Binder substitutions against a Radical SAM-linked protein

The target is a Radical SAM-linked protein from Synergistales.

Target sequence: MIVRILYEKLGPVCFVPHVEMPTLFSRSMRRAGIRQTFTEGMSPHPKISLGPPLPVGVFSLCELADLWLDEEDPSCMDRLNDYLPEGLRVKRACRADGRSLSKSCDGAQYLLCFKVNEMSKAAAGILSSRVEKIGPSSVGKCLDVIMLKPYEASPAMFVKLLSSEGVISSWGDIRIVRTKLGRWDGHEVISLL

Starting minibinder sequence: NKKEEAFDIFLYLLTKGDDREKLYEAFKDLVELNKEDKDLRELSEKDIRSKSDLAFDIIMEMK

Backbone model:
């Protein structure tokens, strides 16, 4: 069975590199007694497909992964949460529909939070030509941003560009949260779960 | 192996550590062992420091 999960990555665990997430999940699944399907060949590995890369230090409410399991029901993910580090939590789980994450996921939404309103206004001006949509968030000093093709377009771009333009000095001057991930329908990002 | 050991050390320091410089050193080591990953390979020395400092600050806020 292929289980698609939607999970949070918050707090200090947002500094676990994206490339290390399969190892982390496999260890926790093993402790939870959840059986994984392995790749074939000389050095078998658990079969896991990750959603779009997430840079170290970016929070997310909506990370995606496909897990190949020797289980019969996605509800086994409820047990997994008891063995995940604080800040990692599976919010939803379902059987995957057979389409890969890379083909299904072409839009991402982010919240960009700054220390003061002047920074957010300057950032909006700089980013407006580089993203699909941008505007002030209902949360003060923050911007809601839609950037398409998240497998190709990293939120690290926000930090690189805003630093080069002098709006921020470093990663410490901005908080980035990926708030939605899924299919772009021309108006909004539709969650895959 | 060396990558797995480096990750174990880093994960421990993210969850239980209280030493800013040890966290920085562990993150730096992990980055060096994952140069095939584009996001890690492209981090400058300044990025490595600022991210590890931010991580430490978040850890201390939650204690």
């Amino acid at each position: 069975m292929i289980v698609r999960i939607l999970y949070e990555k918050l707090g200090p665990v947002c500094f676990v590199p994206h490339v290390e997430m399969p190892t982390l999940f496999s260890r926790s699944m093993r402790r939870a007694g959840i059986r994984q399907t392995f790749t074939e060949g000389m050095s078998p590995h658990p079969k896991i497909s990750l959603g779009p890369p997430l840079p170290v230090g970016v929070f997310s409410l909506c990370e995606l992964a496909d897990l190949w399991l020797d289980e019969e029901d996605p509800s086994c993910m409820d047990r997994l949460n008891d063995y995940l580090p604080e800040g990692l939590r599976v919010k939803r789980a379902c059987r995957a529909d057979g389409r890969s994450l890379s083909k299904s996921c072409d839009g991402a939404q982010y919240l960009l939070c700054f220390k003061v309103n002047e920074m957010s206004k300057a950032a909006a001006g700089i980013l407006s030509s580089r993203v699909e949509k941008i505007g002030p968030s209902s949360v003060g000093k923050c911007l809601d941003v839609i950037m398409l093709k998240p497998y190709e377009a990293s939120p690290a771009m926000f930090v690189k560009l805003l630093s080069s333009e002098g709006v921020i000095s470093s990663w410490g001057d901005i908080r980035i949260v990926r708030t939605k991930l899924g299919r772009w329908d021309g108006h909004e990002v539709i969650s895959l779960l | 192996n060396k990558k797995e050991e480096a990750f174990d050390i880093f994960l421990y320091l993210l969850t239980k550590g209280d030493d800013r410089e040890k966290l920085y050193e562990a993150f730096k080591d992990l980055v060096e062992l994952n140069k095939e990953d584009k996001d890690l390979r492209e981090l400058s020395e300044k990025d490595i420091r600022s991210k590890s400092d931010l991580a430490f600050d978040i850890i201390m806020e939650m204690k």

All structures and outcomes here are computed rather than measured, with each substitution's effect inferred from a predicted interface.

True or false: L54G weakens the starting design's predicted binding. True, it is modelled as weaker. In helix 4 of the binder, L54 rests against target F15, which glycine hardly reaches. Removing the side chain probably uncovers part of that ring, and glycine may also loosen the helix. The starting design remains the parent, the best design so far, on which each round builds.

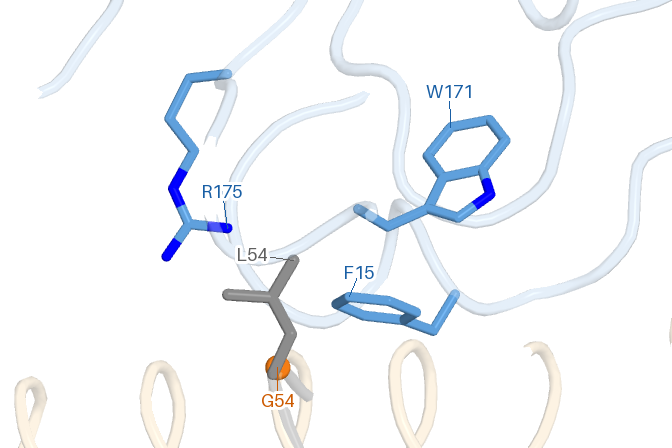
L54G near target F15, W171 and R175, with the old side chain gray, the new one orange and target residues blue. Throughout, dashed lines are the polar contacts of just the one model drawn; some don't hold up in repeat predictions, and the text doesn't count them.

If I59T were adopted, would it be worth keeping? No, predicted binding declines sharply. Binder I59, also in helix 4, lies against target P12, while threonine only grazes it. A smaller, more polar side chain seems a poor partner for the nonpolar proline ring, and the parent keeps I59.

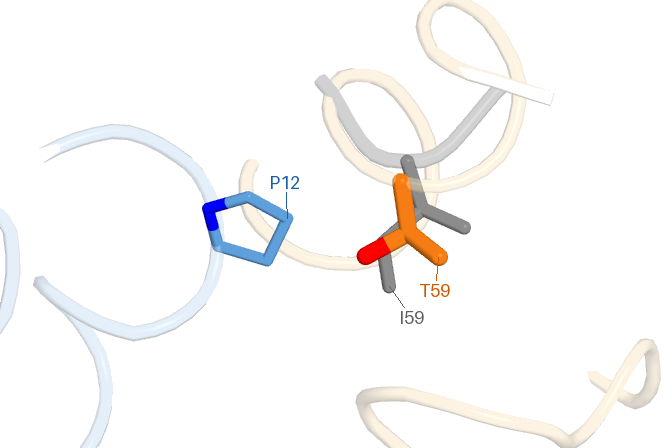
I59T beside target P12.

Should we expect F10Y to boost binding? Yes, a boost is predicted. In binder helix 1, tyrosine preserves the packing of phenylalanine against target F15 and adds a hydrogen bond to that residue's backbone. Elsewhere, binder I58 picks up target R175. The likely benefit is a hydroxyl that anchors an already well-placed ring. F10Y is carried forward.

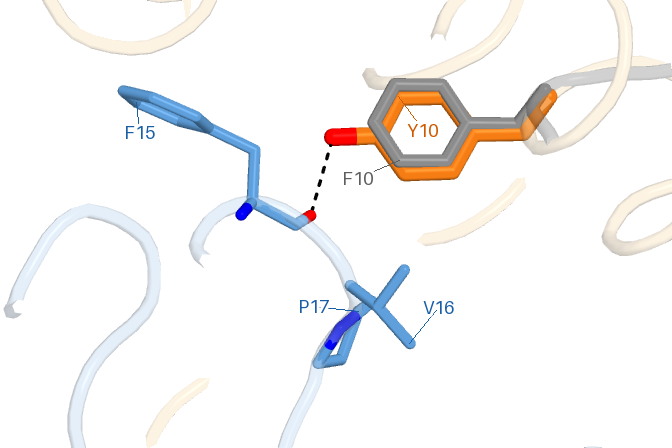
F10Y with target F15, V16 and P17.

Is the I58M variant expected to keep, gain or lose binding? It is expected to gain. In helix 4, both side chains meet target P12, F15 and F59, but methionine trades target R175 for G11. Binder L14 also reaches target P12, while binder K46 loses its hydrogen bond to the backbone of target S169. A flexible, unbranched chain may settle more comfortably into this nonpolar patch. I58M joins the parent.

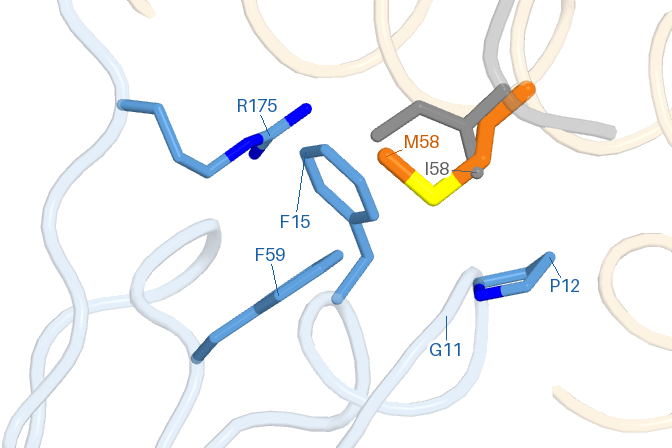
I58M among target G11, P12, F15, F59 and R175.

A quick check on D47L: gain, loss or wash? A large predicted loss. Binder D47, in helix 4, only brushes target W171, yet the variant cannot be placed reliably on the target. The contacts do not explain this, although aspartate near the start of a helix can help stabilize it. D47 stays.

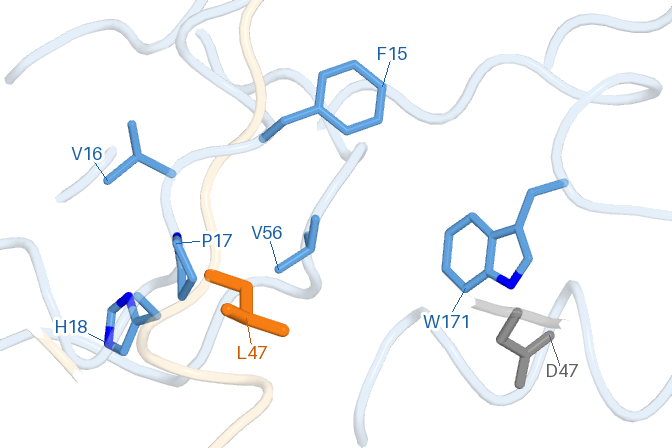
D47L laid onto the parent's pose, with target residues including F15, V56 and W171.

True or false: L30V makes the design a weaker binder. False, its predicted binding barely shifts. Binder L30, in helix 2, sits against target P17 and E20, and the shorter valine only skims them. Meanwhile binder L14 moves from target P12 to V16, and binder N34 meets target V19. These adjustments may offset the lost packing. The parent is unchanged.

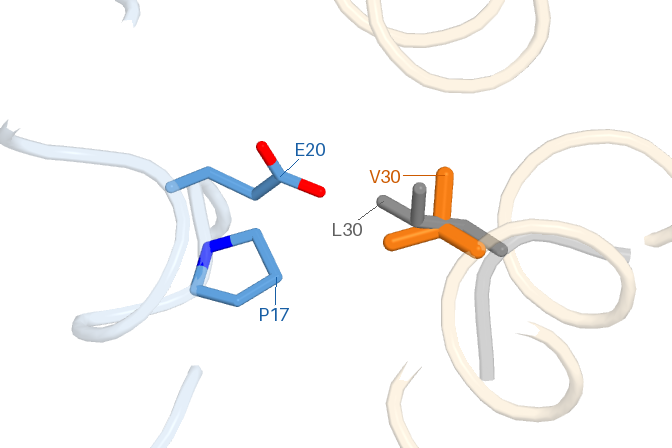
L30V beside target P17 and E20.

Would D8W/F27G be worth adopting? No, predicted binding falls steeply, and no dependable bound arrangement emerges. In the parent, D8 in helix 1 forms a salt bridge with target R27, and F27 in helix 2 leans on target V56. Tryptophan removes the charge and glycine removes the ring. Either could be costly, but this round cannot separate them, and neither is kept.

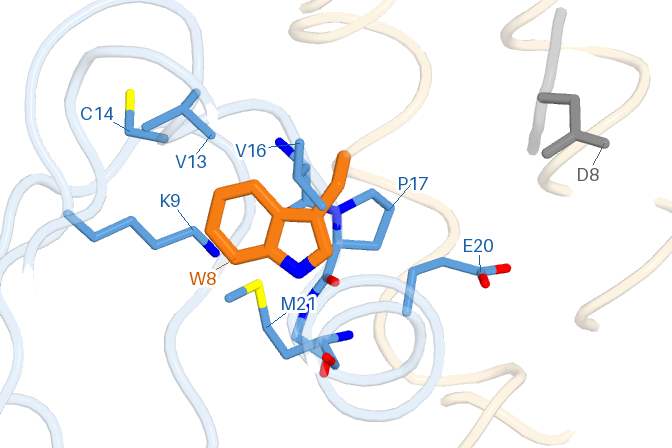
D8W laid onto the parent's pose, with target residues including V16, P17, H18 and E20.

Should we expect M58Q to strengthen binding? No, expect a large decline. Binder M58 contacts target G11, P12, F15 and F59, whereas glutamine holds only P12 and F59. Binder F7 also loses target T23, and binder L30 loses target E20. Glutamine is about as long as methionine, which suggests that its polar amide is what suits this patch poorly. The parent retains M58.

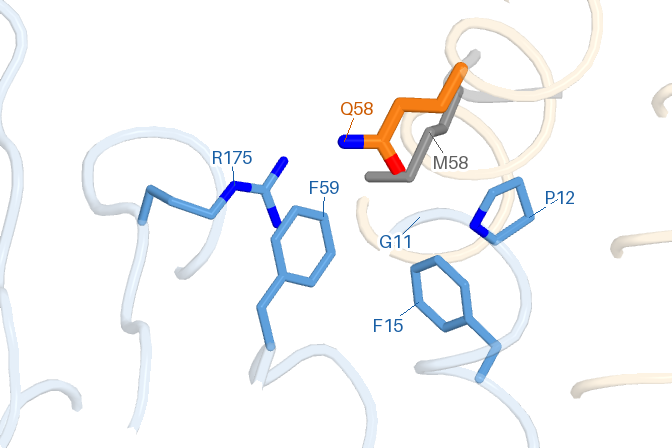
M58Q among target G11, P12, F15, F59 and R175.

Is D37F likely to keep, gain or lose binding? It is predicted to lose binding. This binder loop position rests on target V19 with either side chain, so the contacts offer no explanation. Aspartate may simply suit the loop's shape or exposure to water better than a bulky ring does. The substitution is set aside.

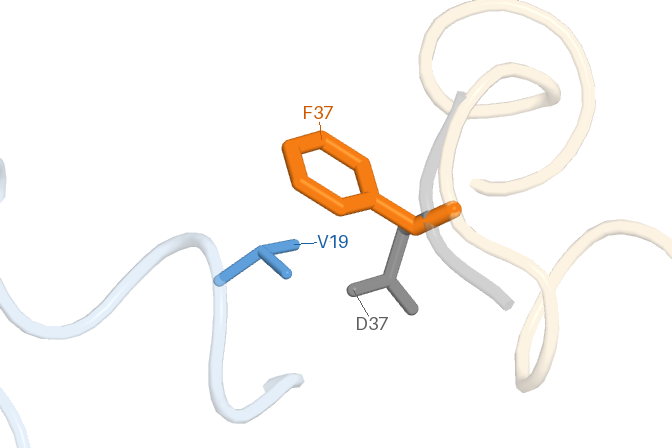
D37F beside target V19.

What about I9T/S50I: gain, loss or wash? A predicted gain. Binder position 9, in helix 1, has no lasting target contact before or after. In helix 4, S50 has none either, but isoleucine lightly touches target S170, W171 and G172. Extra nonpolar surface near the tryptophan might help, though the contact is faint and neither substitution is tested alone. Both are carried forward.

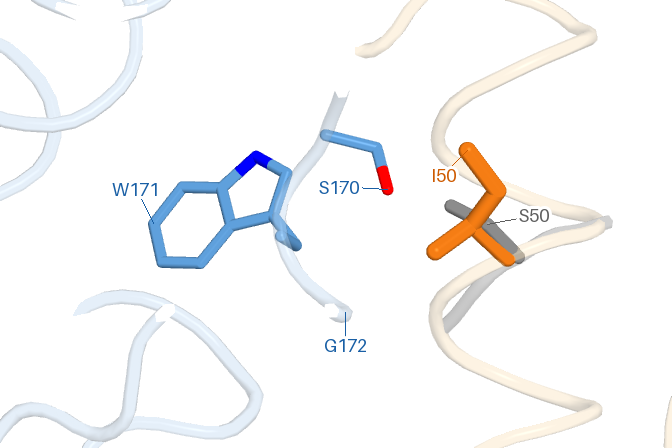
S50I with target S170, W171 and G172.

True or false: K46A weakens binding. False, modelled binding is about the same. Binder K46, in helix 4, only grazes target S169 in this parent, and alanine makes no persistent contact. The lysine's hydrogen bond disappeared with I58M, so there is presumably little left to lose. The parent stays as it is.

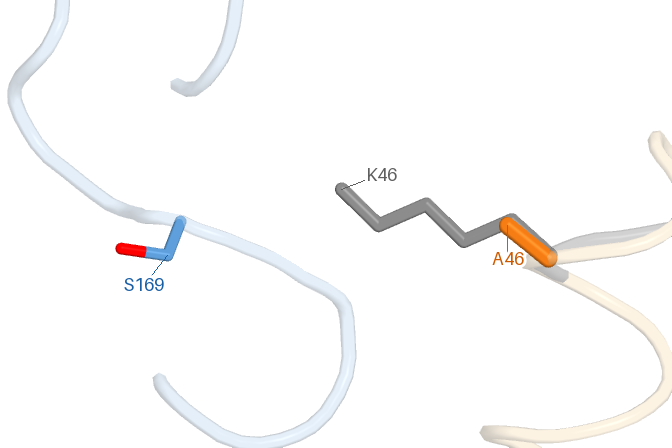
K46A near target S169.

If F7I/K51S were adopted, would it be worth keeping? No, computed binding drops heavily. Binder F7, in helix 1, spans target V16, E20, T23 and L24, while isoleucine retains only T23. Binder K51, in helix 4, lies against target V56 and W171 and hydrogen bonds to the V56 backbone, while serine scarcely reaches target F15 and V56. Binder L14 loses target F15 too.

New salt bridges from binder E4 and D8 to target R30 and R31, respectively, do not make up the difference, nor does binder Y10 meeting target V16. Lost packing is a plausible cause, but the blame cannot be divided between the substitutions. Both are dropped.

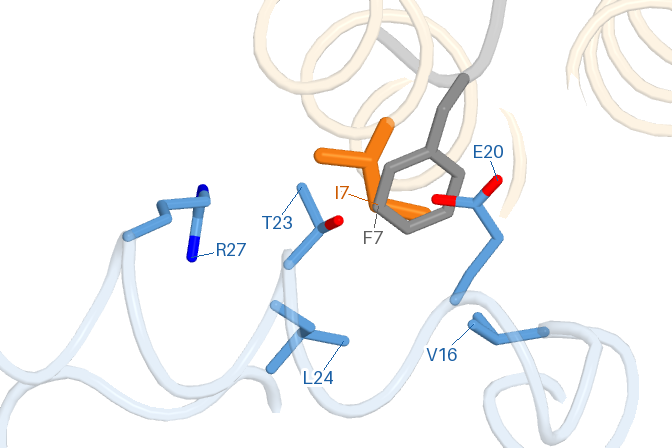
F7I with target V16, E20, T23, L24 and R27.

Should we expect Y10A to boost binding? No, expect a steep decline. Alanine gives up both the packing on target F15 and the hydrogen bond to its backbone. Binder L54 also loses that residue, and binder F7 loses target V16, despite new contacts elsewhere, such as binder K51 with target F15. Taken with F10Y, this suggests that the ring and the hydroxyl both contribute. Y10 stays.

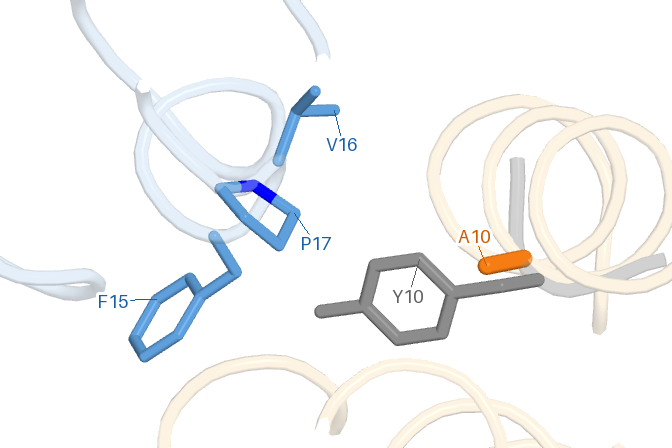
Y10A with target F15, V16 and P17.

Would the L40V/L54W variant keep, gain or lose binding? It is predicted to lose a great deal. In binder helix 3, valine nearly gives up the contact that L40 makes with target P17. Binder L54 lies against target F15, W171 and G172 in this parent, while tryptophan keeps F15 and exchanges the others for G57, F59 and R175. Binder K51 and M62 also gain target F15 and E86, respectively. Added contacts need not mean a better fit: the large ring, the shortened side chain at position 40 or both may be responsible. Neither is kept.

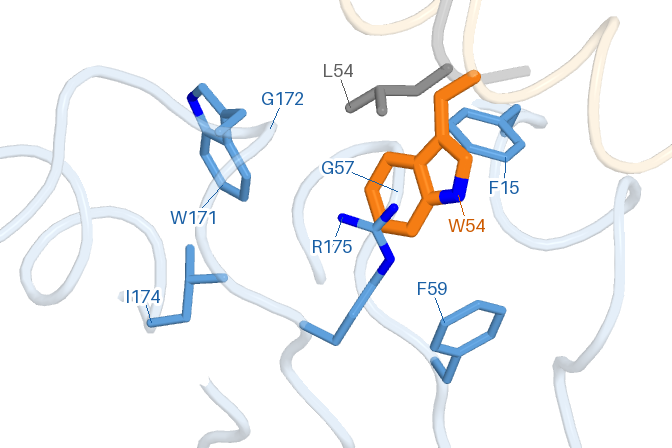
L54W among target residues including F15, G57, F59, W171 and R175.

A quick check on I50T/K51L: gain, loss or wash? A predicted wash. Binder T50 settles against target W171, and binder L51 keeps the packing on target V56 and W171 without lysine's hydrogen bond. Elsewhere, binder D39 and K46 gain hydrogen bonds to target S154 and S169, while binder N34 loses one to target E20, among other shifts. Nonpolar bulk may matter more than charge at binder position 51, though the accompanying changes could mask a cost. The parent is retained.

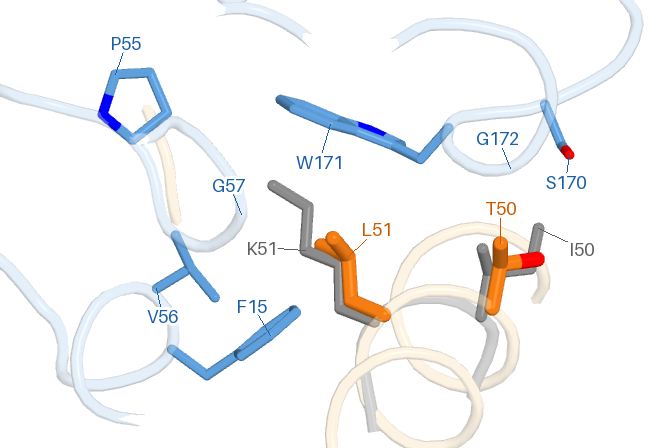
I50T/K51L with target residues including V56, S170, W171 and G172.

True or false: D39Y makes the design a weaker binder. True, it is predicted to be much weaker. Binder D39, in helix 3, makes only glancing contact with target P53, and with tyrosine the binder's placement becomes uncertain. That faint contact does not account for so large an effect. D39 remains.

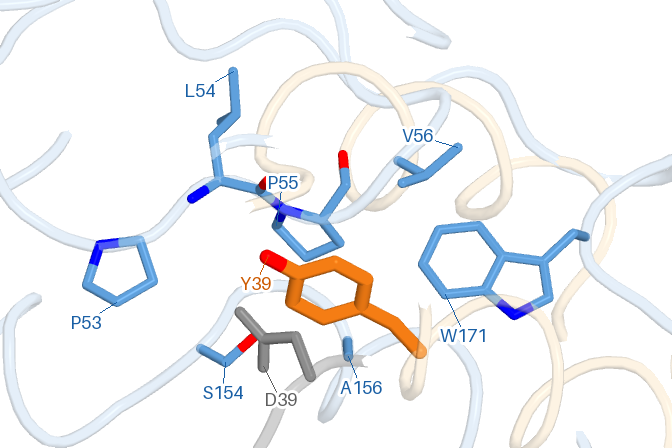
D39Y laid onto the parent's pose, with target residues including P53, P55, V56 and S154.

Would F27V/D37T be worth keeping? No, predicted binding declines severely, leaving no trustworthy model of the complex. In the parent, F27 in helix 2 contacts target V56 and loop residue D37 contacts target V19. Valine may be too short to replace the ring, or threonine may disturb the loop, but their effects cannot be separated. Neither is adopted.

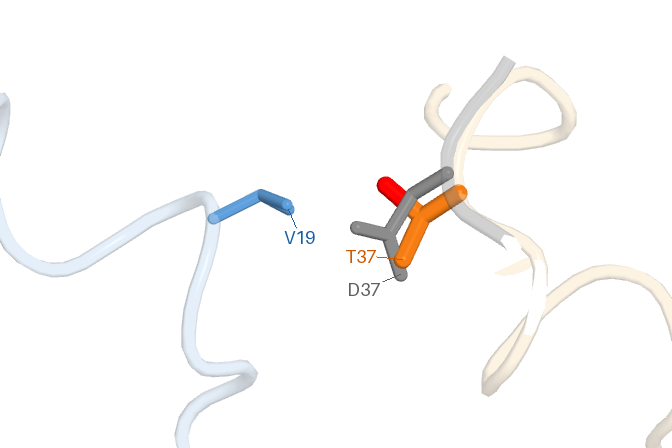
D37T beside target V19.

The best design overall carries I9T/F10Y/S50I/I58M. Its predicted binding is far better than that of the starting design, and its interface is modelled with confidence.

Final sequence: NKKEEAFDTYLYLLTKGDDREKLYEAFKDLVELNKEDKDLRELSEKDIRIKSDLAFDMIMEMK

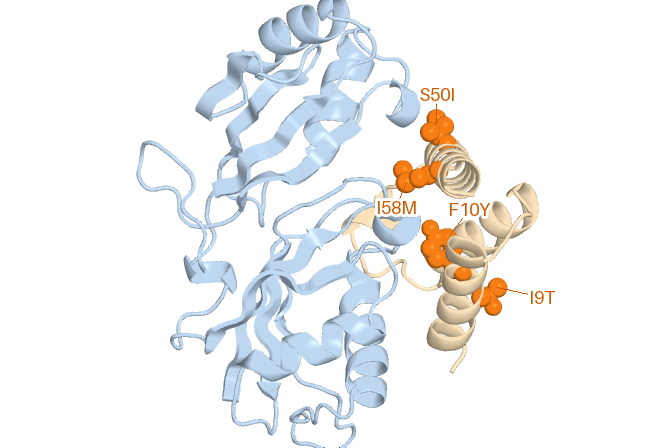
The whole final complex, with the target pale blue, the binder pale orange and the side chains that differ from the start as orange spheres.

The predictions favor a binder that covers target P12 and F15 with well-fitted, largely nonpolar side chains. On the binder, that means tyrosine at 10 for packing and a hydrogen bond to the target backbone, methionine at 58, leucine at 54 and isoleucine at 59, supported by L14, A55 and M62. Near target V56 and W171, they favor a side chain at binder position 51 large enough to pack, either lysine or, alongside T50, leucine. Binder T9 and I50 are favored as a pair.

The preferred design also keeps binder F7 against target V16, E20, T23 and L24, binder F27 against target V56, binder L40 against target P17, and the salt bridge from binder D8 to target R27, although these positions are tested only in pairs. Binder positions 30 and 46 tolerate the smaller residues tried. The predictions argue against stripping the side chains from binder positions 10 or 54, making 58 or 59 polar, or replacing the aspartates at 37, 39 and 47 with bulky hydrophobic or aromatic residues, even where their contact with the target looks slight.